The target, a YbaB/EbfC family nucleoid-associated protein from Nocardia: MNQAMDELEARANRTLNRLRDLADQMAEVRVRETSSDGAITVVVDGNGTLQDLTLSTAIAKLTPAEFERVLVGTAGRAAQRAFAERGDLVNAFNEELRE

The starting nanobody: QVQLQESGGGSVQAGGSLRLSCVASGSISSMVRVDWYRQAPGKQRELVAGITINGIKWYGDFVKGRFTISRDNAKNTVYLQMDSLKPEDTAVYYCAALVLSPSLSVSTYWGHGTQVTVSS

Computed backbone of the complex, before any changes:
Amino acid sequence: MNQAMDELEARANRTLNRLRDLADQMAEVRVRETSSDGAITVVVDGNGTLQDLTLSTAIAKLTPAEFERVLVGTAGRAAQRAFAERGDLVNAFNEELRE
Amino acid sequence: QVQLQESGGGSVQAGGSLRLSCVASGSISSMVRVDWYRQAPGKQRELVAGITINGIKWYGDFVKGRFTISRDNAKNTVYLQMDSLKPEDTAVYYCAALVLSPSLSVSTYWGHGTQVTVSS
């Protein structure tokens, strides 16, 4: 194996390691949002998929319709933040590749 | 599509017991919250009990320890055990479930109701 082929292999391995790091960072994205009354806390992943739902006894004071509105609102805010965090990770990765 | 069906109603003498069931069927990921309501003729619908997916429970003041709400997530079913029944408990009992679909949409569904009649 000549020196030029060894260097190409080394560069490919460094790029693969950076891709693995990005994949790990994206898989670790977790965003927690709590409703203003504290009754509902959600955790979403980087795709906005619900990972955890925590409810307090305060939810007993909410009607089903009020509970639905608060849950959807809280999950929506969490998802928006999760998408922004993913975007920041991708932007940082792209800046690394330019170097 | 999601459907709720109540069952377990009927007639019983005062002091007796009944167990109501609310079964959800259709495209369901989870029942986030289920409430039981009741409505007697000429009266407004009132909260009987509620339960969340993580097991938080609450009861209307008139229950006074006589009813117990529980759930079986594997069967998408919520139960209302009613003990020490009184003629004042005579009503149509409805379940309302806030359901999370596999597509992550959230909607509240109501059952058709089941009659409970308590005679003295």

The site is a largely hydrophobic patch of helix, strand and loop. The binder's CDR2 lies along target Leu55 to Ala60, CDR1 covers target Phe67, and CDR3 reaches target Glu68, Leu71 and Val72. Numbering is sequential along each chain. All structures and outcomes here are computed rather than measured. Each trial modifies the parent sequence, the best design so far.

Trial 1 is R33L+N54A+V106R, one replacement per CDR. Binder Arg33 hydrogen-bonds to the target backbone at Ile59 and Leu62, Asn54 does so at Leu55, and Val106 touches target Leu71 and Val72. The prediction is that binding is sharply down. No reliable pose emerges; lost hydrogen bonds or a charge on hydrophobic surface could be responsible.

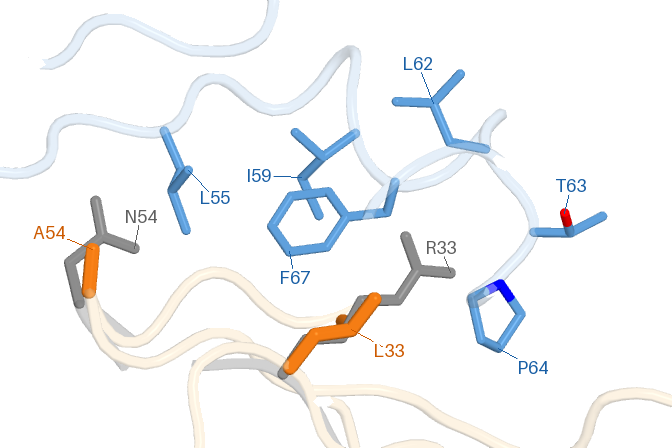
R33L+N54A overlaid on the parent pose near target Leu55, Ile59 and Phe67, with old side chains gray, new ones orange and target residues blue. Only one of the repeated predictions is pictured each time, with dashes for its possible hydrogen bonds; only those that persist from model to model count as bonds in the text.

Trial 2, R33W+I56V, swaps that arginine for an aromatic and shortens binder Ile56, which lies against target Leu55 to Thr57. Predicted binding weakens relative to the parent sequence. The pose is again uncertain, so contacts cannot explain why.

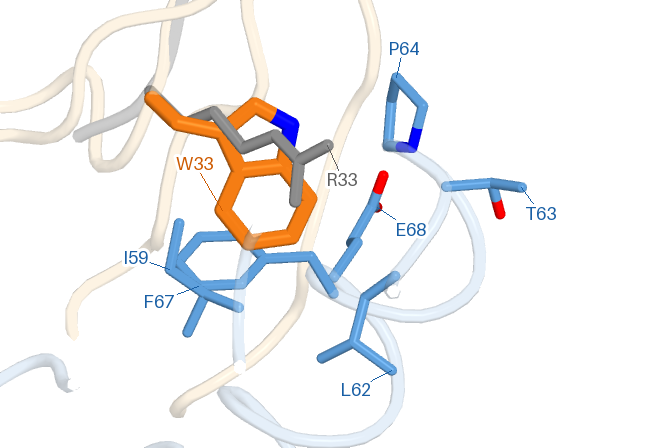
R33W overlaid on the parent pose near target Ile59, Leu62 and Phe67.

Trial 3 is L100F+S105E in CDR3, where Leu100 grazes target Leu50 and Ser105 has no lasting contact. The target is expected to be bound better, and both replacements carry forward. Phe100 meets target Leu50, Leu53, Leu71 and Ala75, and binder Pro102 gains a backbone hydrogen bond with Leu50. Since Glu105 stays free, filling this hydrophobic hollow is the likelier cause.

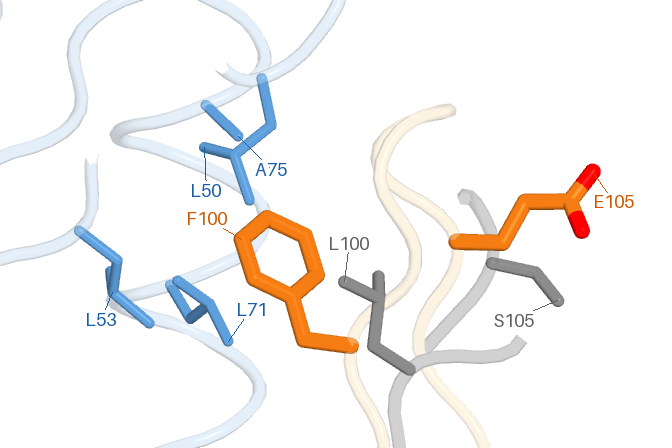
L100F+S105E with target Leu50, Leu53, Leu71 and Ala75.

Trial 4, P102Q+L104F, changes that proline and binder Leu104, which rests on target Val44, Leu50 and Ala75. Here modelled binding is down. Neither new residue keeps a steady contact, suggesting that the loop is unseated by extra bulk or lost rigidity.

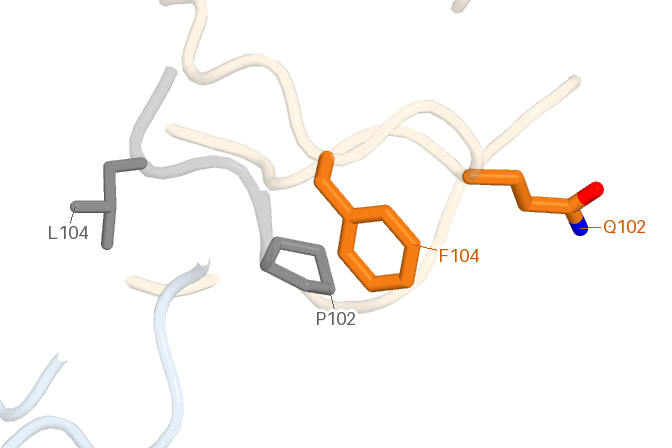
P102Q+L104F, with the parent binder overlaid on the new pose.

Trial 5, F100L+V106G, removes the binder's ring from the hollow and its valine side chain from target Glu68 and Val72. Computed binding is greatly weakened. Leu100 retains only target Leu71, Gly106 merely brushes Glu68, and binder Asn54 loses its hydrogen bond. Reduced packing and a more flexible loop may both contribute.

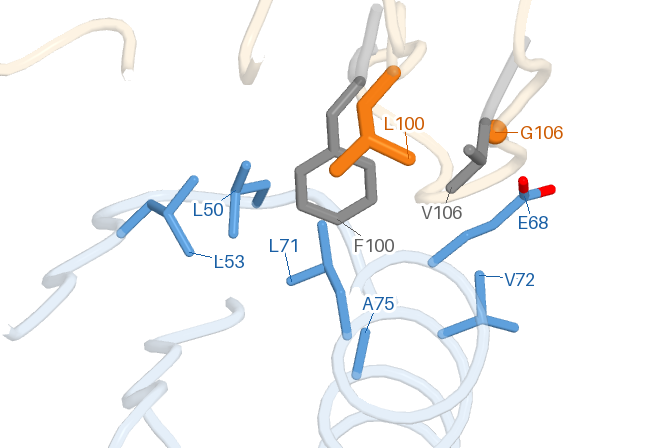
F100L+V106G with target Leu50, Glu68, Leu71 and Val72.

Trial 6 is I56T+P102N+L104W. Binder Ile56 spans target Leu55 to Thr57 and Ile59, while Pro102 and Leu104 both meet target Leu50. The target is predicted to be bound far worse, with no dependable pose. Tryptophan may be too large, though either polar replacement could share the blame.

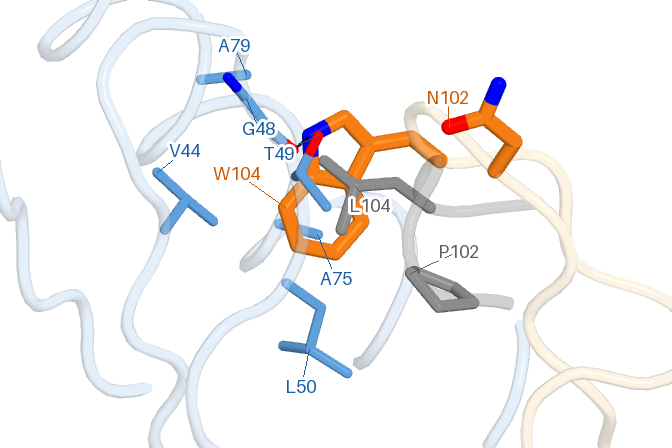
P102N+L104W with target Val44, Leu50, Ala75 and Ala79.

Trial 7 is I53F+F100I+P102R. In CDR2, Ile53 only skims target Leu55; in CDR3, Phe100 fills the hollow and Pro102 bonds to target Leu50. Predicted binding is up, and this becomes the parent sequence. Binder Phe53 covers target Leu53 and Leu55, Ile100 keeps Leu50 and Leu71, and Arg102 adds a second hydrogen bond to the Leu50 backbone. These gains plausibly outweigh the smaller footprint at position 100.

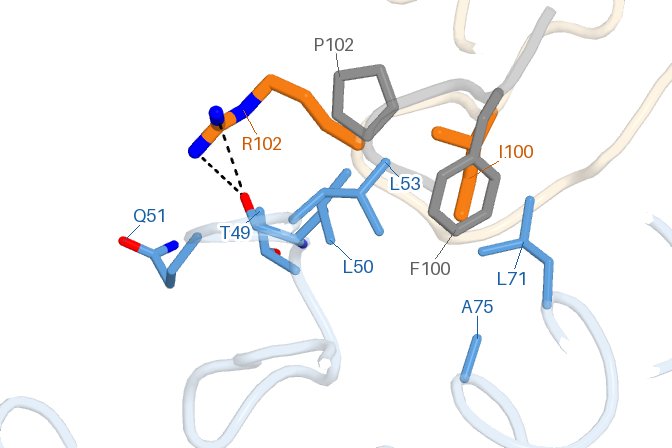
F100I+P102R with target Leu50, Leu53 and Leu71.

Trial 8, I56Q+T108S, makes the binder's contact along target Leu55 to Ile59 polar and trims Thr108, which hardly reaches target Glu68. Modelled binding is essentially unchanged, and the parent sequence stays. Gln56 hydrogen-bonds to the target backbone at Leu55 and Ser56 and still touches Ile59, perhaps compensating for lost packing. Ser108 makes no persistent contact.

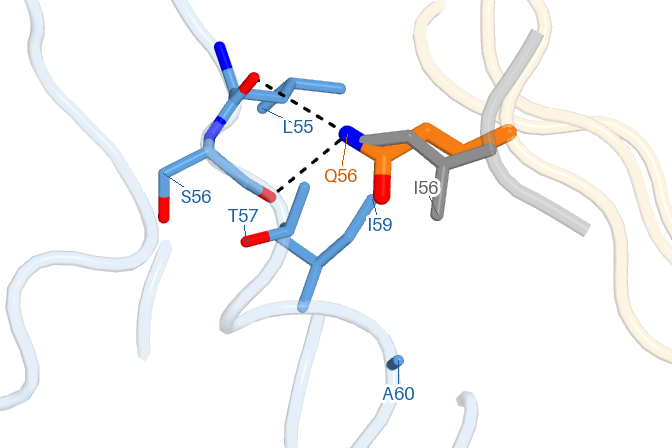
I56Q with target Leu55, Ser56 and Ile59.

Trial 9, N54W+R102V, replaces the binder side chains that bond to the backbone of target Leu55 and Leu50. The target is expected to be bound much worse. The binder cannot be placed confidently, possibly because neither new side chain reproduces those bonds.

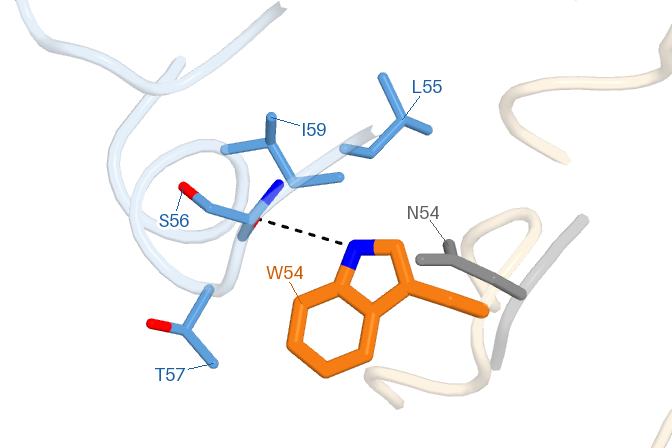
N54W with target Leu55, Ser56, Thr57 and Ile59.

Trial 10 is I56L+V106L. Binder Ile56 lies along target Leu55 to Ile59, and Val106 against target Glu68, Leu71 and Val72. Computed binding is steeply down. Both leucines keep the same neighbours, so the contacts do not explain it; the lost beta-branched shape may matter.

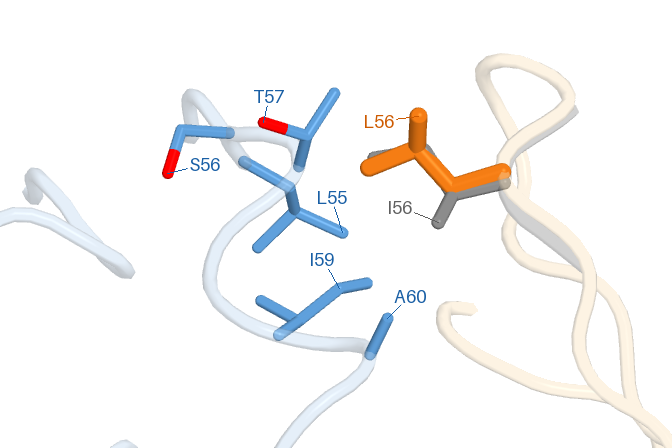
I56L with target Leu55, Ser56, Thr57 and Ile59.

Trial 11 is K57T+W58F in CDR2, where Lys57 has no stable contact and Trp58 now only grazes target Ala60. Predicted binding improves, and both replacements are kept. Phe58 settles on target Ile59 and Ala60, while binder Thr57 stays free. The smaller ring probably fits this surface better, although it is not tested alone.

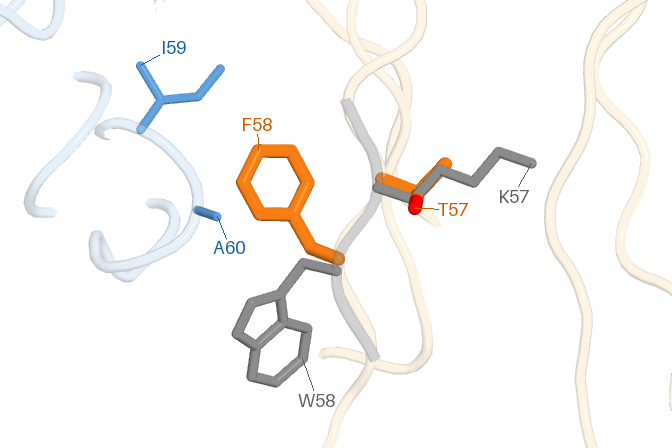
K57T+W58F with target Ile59 and Ala60.

Trial 12, I56V+L104A, shortens two binder residues: Ile56, on target Ser56, Thr57 and Ile59, and Leu104, on target Val44, Leu50, Ala75 and Ala79. The target is predicted to be bound worse. Val56 shifts to target Ile59 and Ala60, and Ala104 scarcely reaches Ala75, presumably leaving hydrophobic surface uncovered.

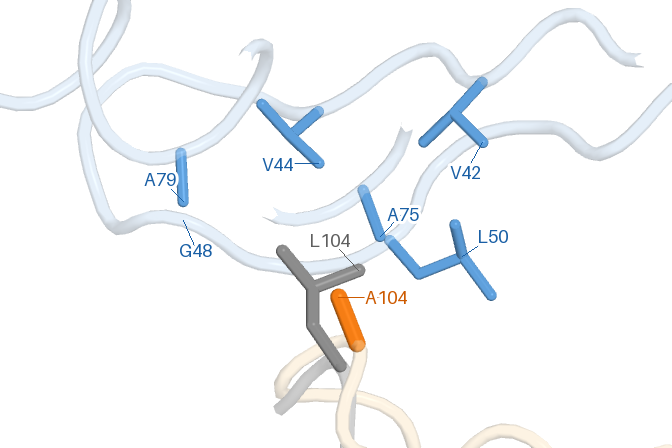
L104A with target Val44, Leu50, Ala75 and Ala79.

Trial 13, N54L+F58L, puts leucines in place of the binder's amide at target Leu55 and its ring on target Ile59 and Ala60. Modelled binding is far down. Leu54 touches target Leu55 without the hydrogen bond, and Leu58 only skims Ala60 and Leu62. Either loss could account for the drop.

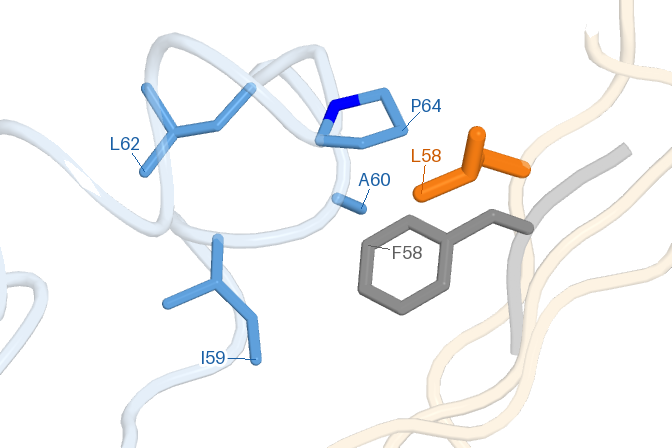
F58L with target Ile59, Ala60 and Leu62.

Trial 14, F58Y+I100L, adds a hydroxyl to that ring and changes the branching of binder Ile100, which touches target Leu50 and Leu71. Expected binding is about unchanged, so the parent sequence stands. Tyr58 keeps the ring's contacts and Leu100 adds target Leu53. Both positions appear to tolerate these close relatives.

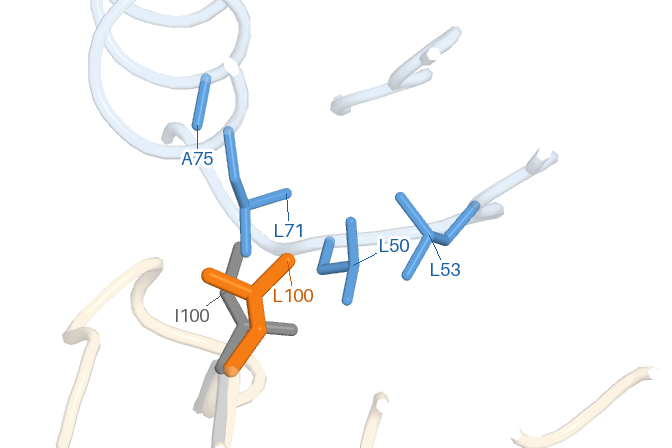
I100L with target Leu50, Leu53 and Leu71.

Trial 15 is F53I+N54G+F58Y. Binder Phe53 covers target Leu53 and Leu55, Asn54 bonds to Leu55, and Phe58 rests on Ile59 and Ala60. The target is predicted to be bound far worse. Ile53 hardly reaches target Leu55 and Gly54 loses contact. Tyr58 holds its place and is tolerated in trial 14, which points to the other two replacements.

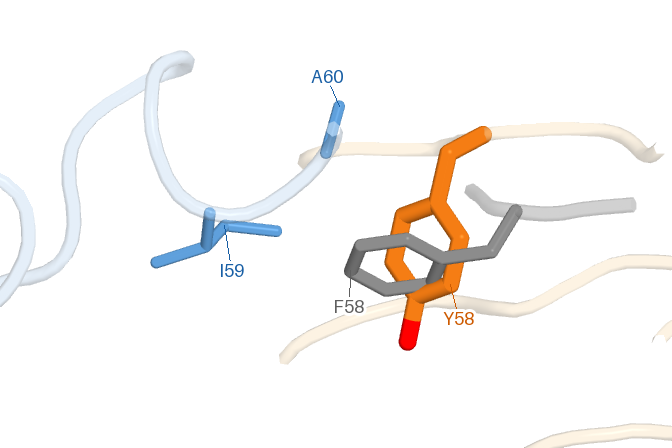
F58Y with target Ile59 and Ala60.

Trial 16, F53S+I56R+V106L, changes binder Phe53 on the two target leucines, Ile56 on target Ser56, Thr57 and Ile59, and Val106 on the target helix. Computed binding is severely weakened. Ser53 only brushes target Leu55, Arg56 loses target Ser56, Leu106 loses Leu71, and binder Phe58 loses its packing. A new salt bridge from binder Arg33 to target Glu68 apparently cannot repay the lost hydrophobic contact.

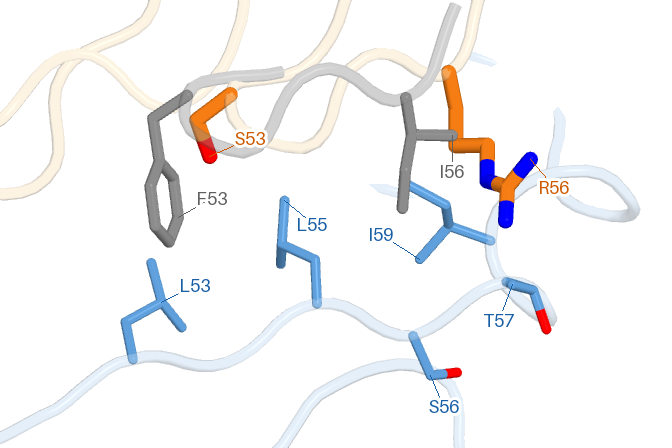
F53S+I56R with target Leu53, Leu55, Thr57 and Ile59.

The best design carries I53F+K57T+W58F+L100I+P102R+S105E and has a confidently modelled interface, with far better predicted binding than the start: QVQLQESGGGSVQAGGSLRLSCVASGSISSMVRVDWYRQAPGKQRELVAGITFNGITFYGDFVKGRFTISRDNAKNTVYLQMDSLKPEDTAVYYCAALVISRSLEVSTYWGHGTQVTVSS

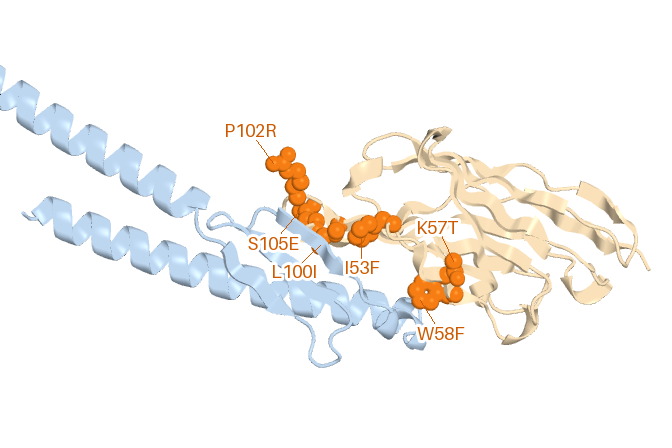
The final complex, with the target pale blue, the binder pale orange and side chains that differ from the start as orange spheres.

The predictions favor closely fitted hydrophobic side chains, supported by hydrogen bonds to the target backbone. In CDR2, that means Phe53 on target Leu53 and Leu55, Asn54 bonded to Leu55, isoleucine or glutamine at 56, and phenylalanine or tyrosine at 58 over target Ile59 and Ala60. In CDR3, it means a sizeable hydrophobic residue at 100, Arg102 bonded to target Leu50, Leu104 against target Val44 and Ala75, and Val106 on target Leu71 and Val72. Binder Val32, Arg33 and Leu98 cover target Phe67, and framework Tyr37 and Leu47 meet target Pro64, though of these only Arg33 is varied.

The predictions disfavor replacing binder Arg33, Asn54 or Val106, removing the ring at 53 or 58, and making Leu104 much larger or smaller. Because every trial combines replacements, each of these single-position preferences remains an inference.